# A nanobody against the bacterial UPF0235 protein UU76_C0008G0013

The covered surface of this UPF0235 protein joined both ends of its chain with neighboring strands, loops and the end of a helix, mixing hydrophobic and charged side chains. The structures here were computed, not measured, so every binding effect is a prediction.

Target: MRVTVFVKLKAKQEKIEKISDTELQVWLREQPVEGKANKELIKLLAKHLKVPQKNIEIISGKTSKHKILEIIM

Starting nanobody: QVQLVESGGGLVQAGDSLRLSCAASGRTFNNAAAGWFRQAPGKERERVASISWSGSRTDYADSVKGRFTISRDNAKRTLYLQMNTLKPEDTAVYYCAARRLLEPYYWGQGTQVTVSS

Modelled complex:
């Protein structure tokens, strides 16, 4: 599935909220440093969706707060 | 609602090939992740192959890599599993599955594949 993710950094808590059938809002505690947020995003989503981390790929917006992900089961 | 119906199962000899099909009906199958799972008697259901809705990403269980190929035709709302070089260990009920964002899996009824020596 292809998913648009809106990322908020430096949040008090990690959180996932569904905006639509294809859109998520995600809050991370991480600082905006060098793809560290991307690794934490993938880790959080993999845990929540119960899929391997390798099954989640950022296909667009690796340096943006608005990312497009590809997810397989 | 998404409804999934498998076909193409049967009894074959070791070394044979078989092609499974899964027809999706009801609501749009677009932007759904899809895959094939199997369950042998007395075992838990296991993932066999997965494919993105675009077809650009695939993943396979180690036991089937190089022998099985997953594909999809989104215009026909159909998922396929090409199974080559079949082994007795591949004997199972094969299930088509689909998943939408943050939703449970949708399952087909299953199709039996039996591989004899």
């Amino acid at each position: 599935m292809r998913v648009t993710v809106f990322v908020k950094l430096k949040a008090k808590q990690e959180k996932i909220e569904k905006i639509s059938d294809t859109e998520l809002q995600v809050w991370l505690r991480e600082q905006p440093v060098e793809g560290k947020a991307n690794k934490e995003l993938i880790k959080l989503l993999a845990k929540h969706l119960k899929v391997p981390q390798k099954n989640i790929e950022i296909i667009s917006g690796k340096t943006s707060k608005h990312k497009i992900l590809e997810i397989i089961m | 609602q998404v409804q999934l119906v498998e076909s193409g199962g049967g009894l074959v000899q070791a070394g044979d090939s078989l092609r499974l099909s899964c027809a999706a009906s009801g609501r749009t199958f677009n932007n759904a992740a899809a895959g094939w799972f199997r369950q042998a008697p007395g075992k838990e259901r296991e993932r066999v192959a997965s494919i993105s809705w675009s077809g650009s990403r695939t993943d396979y269980a180690d036991s089937v890599k190089g022998r099985f190929t997953i594909s999809r035709d989104n215009a026909k709302r159909t998922l396929y599993l090409q199974m080559n070089t079949l082994k007795p260990e591949d004997t199972a009920v094969y299930y088509c599955a689909a998943r939408r964002l943050l939703e449970p899996y949708y399952w087909g009824q299953g199709t039996q594949v039996t591989v004899s020596s």

Numbering runs sequentially along each chain. Every replacement was made in the nanobody, and each mutant was compared with the baseline, the best design up to that point.

## CDR1, CDR2 and the target's chain ends

G to D at position 35 (CDR1), with D to Q at position 59 (CDR2), was predicted to be strongly deleterious. G35 had grazed target M73, and D59 had formed a salt bridge with target K54. The mutant could not be placed reliably; burying a charge or losing the bridge may explain why.

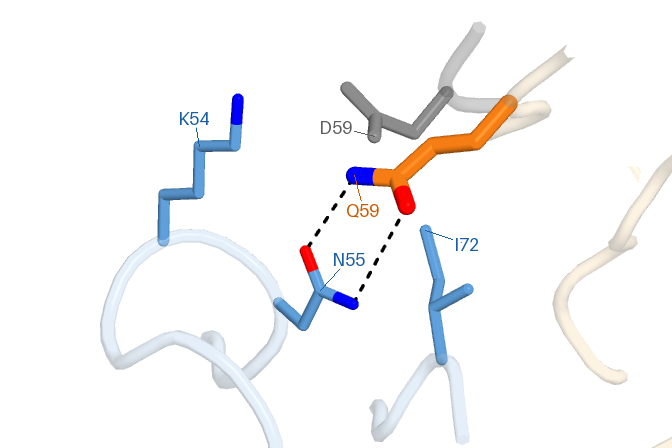
D to Q at position 59 near target K54, N55 and I72, with the old side chain gray, the new orange and the target blue. Each close-up shows one of several predicted models, with close polar atoms joined by dashes; only those that persist from model to model count as bonds in the text.

With S to H at position 50 and W to N at position 53, both in CDR2, the modelled interaction got much weaker. S50 had rested against target M73 and hydrogen-bonded to its backbone, while W53 had skimmed target M1 and E70. No dependable pose emerged, perhaps because histidine crowded M73.

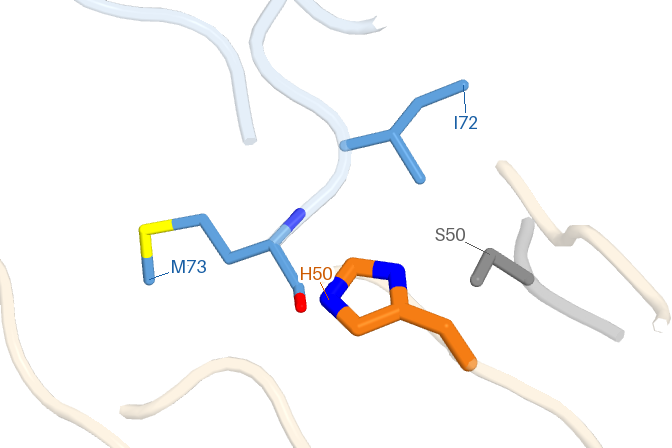
S to H at position 50 beside target I72 and M73.

A mutant combining W to S at position 53 with Y to P at position 105 (CDR3) was expected to be a stronger binder and became the baseline. S53 lay against target M1 and hydrogen-bonded to the R2 backbone, which binder N31 stopped doing. Binder S52 and S56 gained hydrogen bonds to target E70, although P105 gave up most of tyrosine's contact with M73. The small serine may have let CDR2 settle closer.

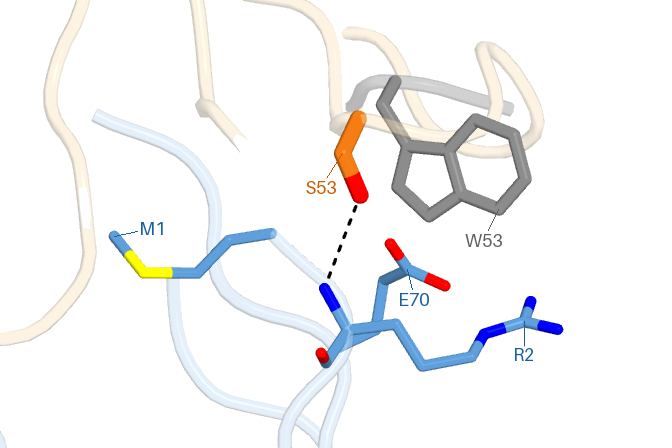
W to S at position 53 with target M1, R2 and E70.

Pairing S to G at position 50 with R to G at position 100 (CDR3) made the modelled interaction far weaker. The complex was too uncertain to read, but the replacements removed both the serine that held target M73 and an arginine bridging to target D21. Glycines may also have loosened the loops.

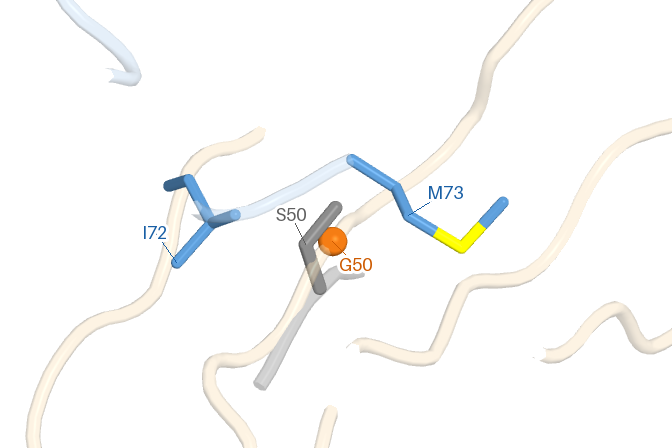
S to G at position 50 near target I72 and M73.

## Position 100 and its surroundings

Alone, R to Y at position 100 was predicted to be beneficial and was carried forward. The salt bridge from this position to target D21 proved dispensable. Y100 only brushed target M1, while binder P105 now leaned on M73. The tyrosine's contacts hardly explain the gain; it may have shaped CDR3.

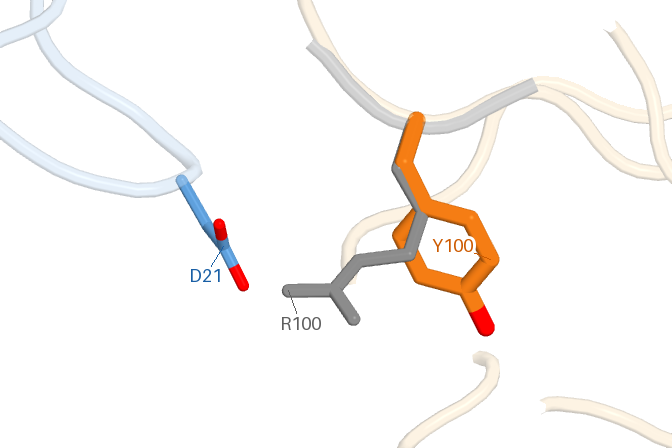
R to Y at position 100 with target D21.

T to D at position 58 (CDR2) plus Y to A at position 100 gave what was expected to be a much weaker binder. Position 58 had no lasting contact either way, and alanine grazed target M1 as tyrosine had. Elsewhere, the baseline's salt bridge from binder R27 to target D21 and the contact of binder A97 with M73 disappeared, suggesting an indirect effect.

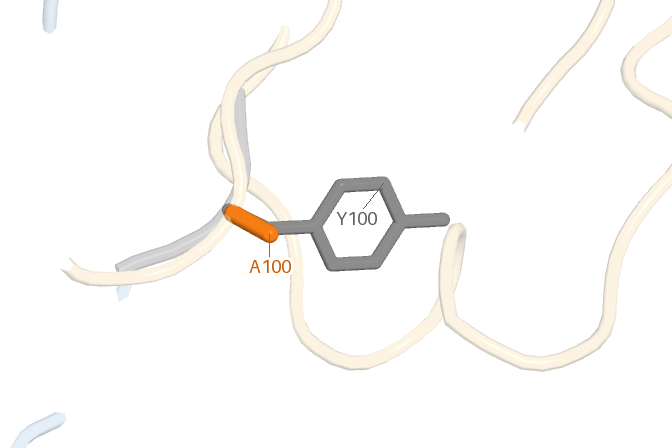
Y to A at position 100, with no target residue close enough to draw.

## Around target M73 and M1

The modelled interaction got far weaker with A to F at position 34 (CDR1) and S to W at position 50. Both original residues were small and lay by target M73, A34 only just reaching it. No trustworthy pose was found, plausibly because the rings lacked room.

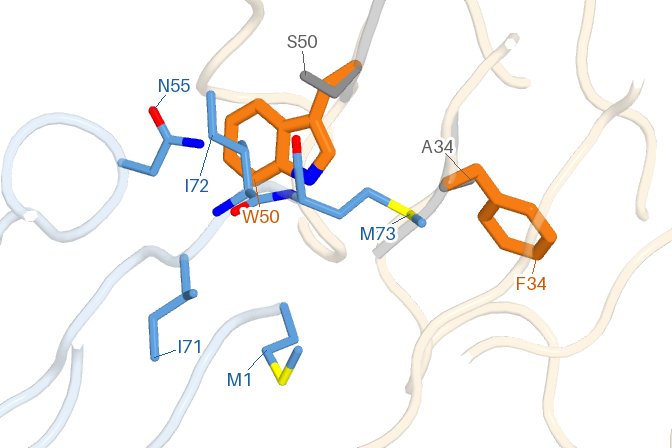
A to F at position 34 and S to W at position 50, laid onto the baseline pose, with target M1, N55 and I71 to M73.

S to D at position 53 with L to I at position 101 (CDR3) was predicted to be deleterious. D53 kept serine's contacts but brought negative charge near target E70, which lost its hydrogen bond from binder S52. L101 had nestled among target M1, V3, D21, T22 and L24. Isoleucine reached L49 but lost T22 and the backbone hydrogen bond to K18. Repulsion or altered branching could have been responsible.

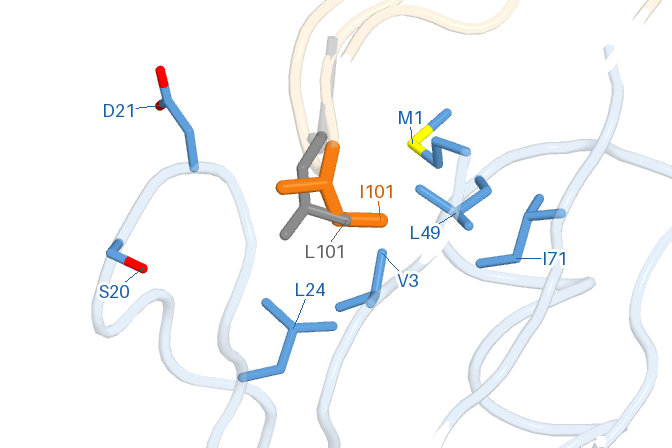
L to I at position 101 among target M1, V3, D21, L24 and L49.

Introducing S to F at position 53 and L to F at position 101 yielded a mutant expected to bind much more weakly, with no reliable placement. Phenylalanine lacked serine's hydroxyl for the target R2 backbone and may have overfilled leucine's site between M1, V3 and L24.

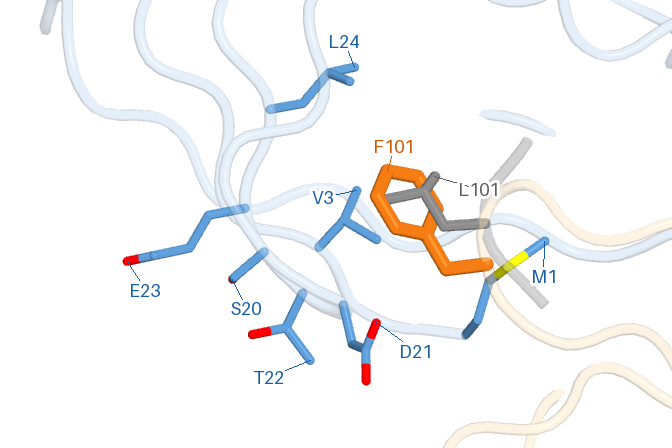
L to F at position 101 near target M1, V3 and S20 to L24.

T to A at position 58 with A to E at position 97 (CDR3) was predicted to be highly deleterious. Position 58 again stayed clear of the target. E97 lost alanine's contact with target M73, as did binder framework residue F37. A carboxylate probably suited this hydrophobic spot poorly.

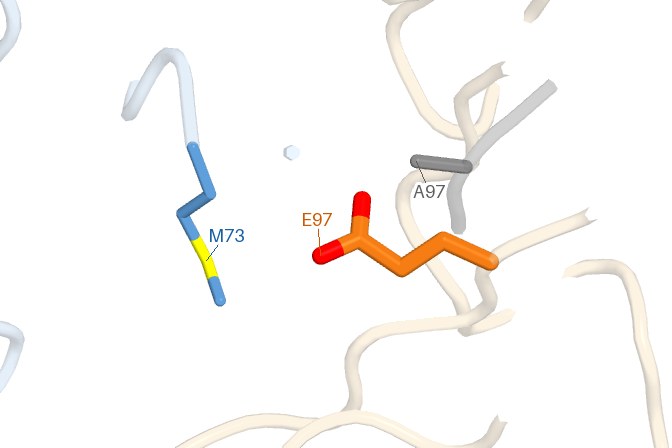
A to E at position 97 beside target M73.

By itself, A to V at position 34 was predicted to be neutral, and the baseline stayed. Valine skimmed target M73 just as alanine had. Binder S52 and S56 lost their hydrogen bonds to target E70, which suggests these mattered little.

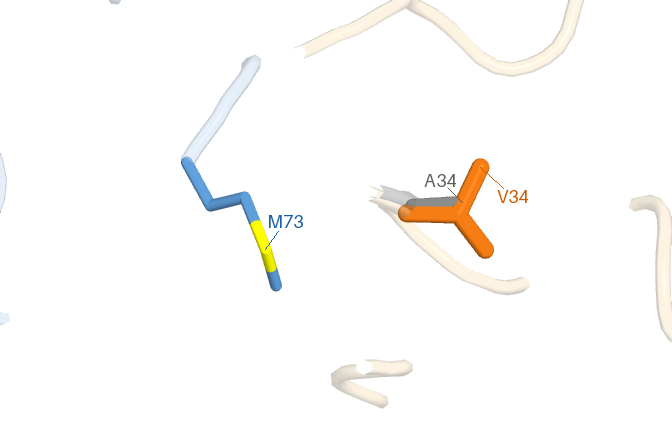
A to V at position 34 beside target M73.

With G to R at position 35 and S to W at position 50, the modelled interaction became much weaker. Both new residues hydrogen-bonded to the target M73 backbone, and W50 met I72. However, the pose shifted, parting binder A33 from target M1 and binder F37 from M73. The added bulk seemingly displaced useful packing.

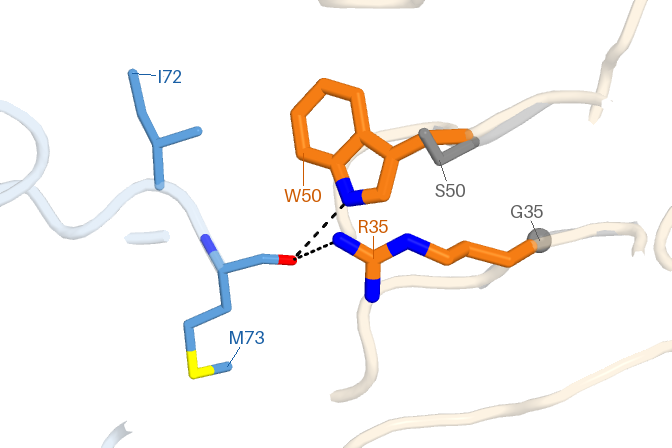
G to R at position 35 and S to W at position 50 near target I72 and M73, with the old binder laid onto the new pose.

## Around target K18 and the neighboring hydrophobic surfaces

R to S at position 27 (CDR1) was expected to make a far weaker binder. Arginine had bridged to target D21, despite lying near the like-charged K18; serine held neither. Target K18 also lost its backbone hydrogen bond with binder L101 and its salt bridge with binder E103, so R27 may have steadied this whole polar network.

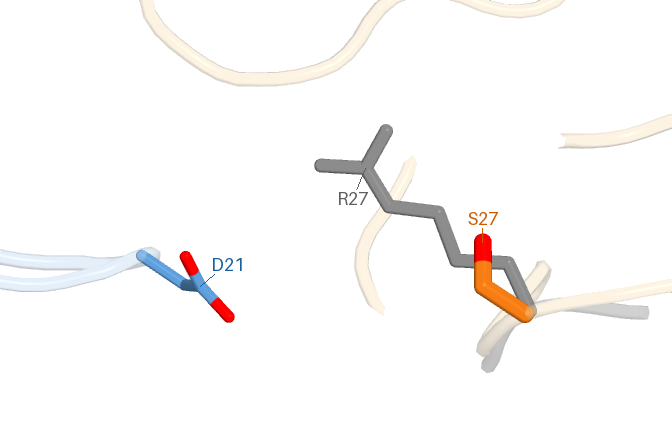
R to S at position 27 with target D21.

S to D at position 50 together with L to I at position 102 (CDR3) was predicted to be severely deleterious, leaving the pose unresolved. L102 had lain against target K18 and L24. Isoleucine's branching might have fitted poorly there, and aspartate, unlike serine, would normally be unable to donate a hydrogen bond to the M73 backbone.

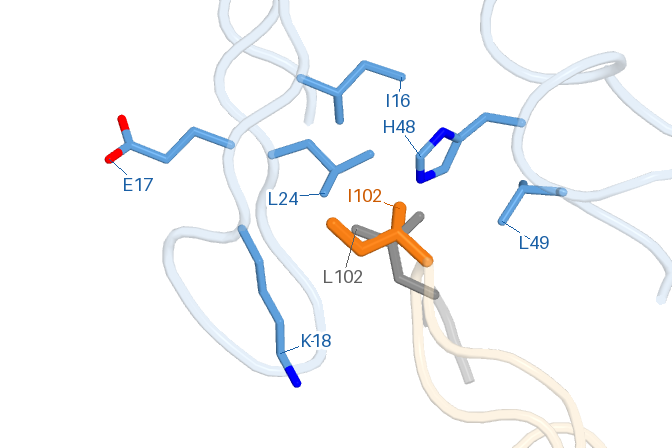
L to I at position 102 near target I16, K18, L24, H48 and L49.

The modelled interaction also got much weaker after A to I at position 34 and I to F at position 51 (CDR2). The originals had only grazed target M73 and I72, respectively, and no credible pose remained. These positions usually face the nanobody's core, so enlargement may have distorted its loops.

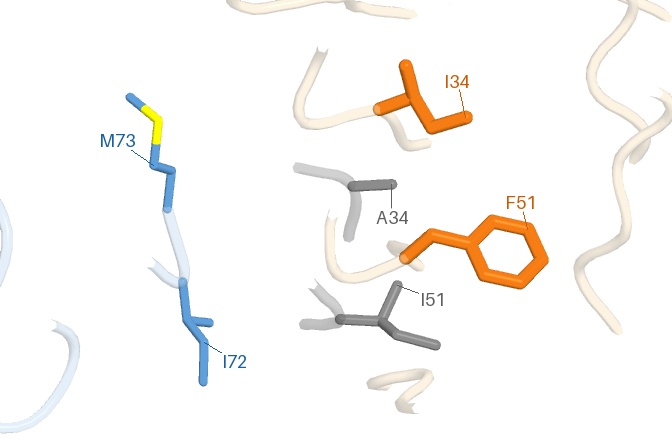
A to I at position 34 and I to F at position 51 near target I72 and M73.

A to L at position 33 (CDR1) with L to F at position 102 was expected to produce a stronger binder and was kept. Leucine extended alanine's contact with target M1 to I71, I72 and M73. Phenylalanine retained target K18 and L24 while adding I16, H48 and L49. Both probably buried more hydrophobic surface, though their contributions were not separated.

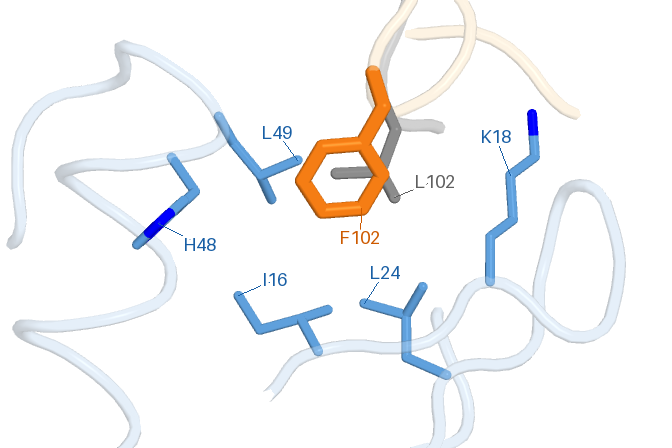
L to F at position 102 among target I16, K18, L24, H48 and L49.

## What the target's surface wanted

That mutant was the best overall, carrying L33, S53, Y100, F102 and P105. It was expected to be a much stronger binder than the starting nanobody, with moderate confidence in its modelled interface.

Final nanobody: QVQLVESGGGLVQAGDSLRLSCAASGRTFNNALAGWFRQAPGKERERVASISSSGSRTDYADSVKGRFTISRDNAKRTLYLQMNTLKPEDTAVYYCAARYLFEPPYWGQGTQVTVSS

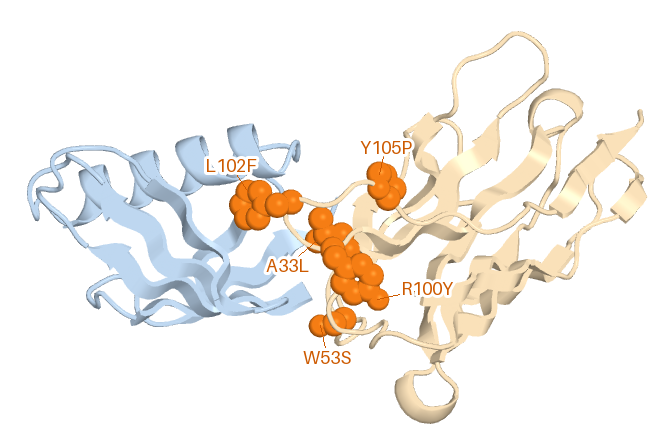
The final complex, with the target pale blue, the binder pale orange and side chains differing from the start as orange spheres.

The predictions favored hydrophobic binder residues on two patches: L33 and F37 at the target's chain ends, and L101 and F102 across target V3, I16, L24 and L49. Around them, binder R27 paired with target D21, E103 with K18, R57 with E57 and D59 with K54, though only R27 was tested alone. Tyrosine was preferred to arginine at position 100.

The favored designs also kept small binder residues near target M73 (A34, G35, S50 and A97) and serine at position 53. The predictions argued against losing R27 and, on evidence from paired replacements, against bulk or charge at those small sites and aspartate near target E70.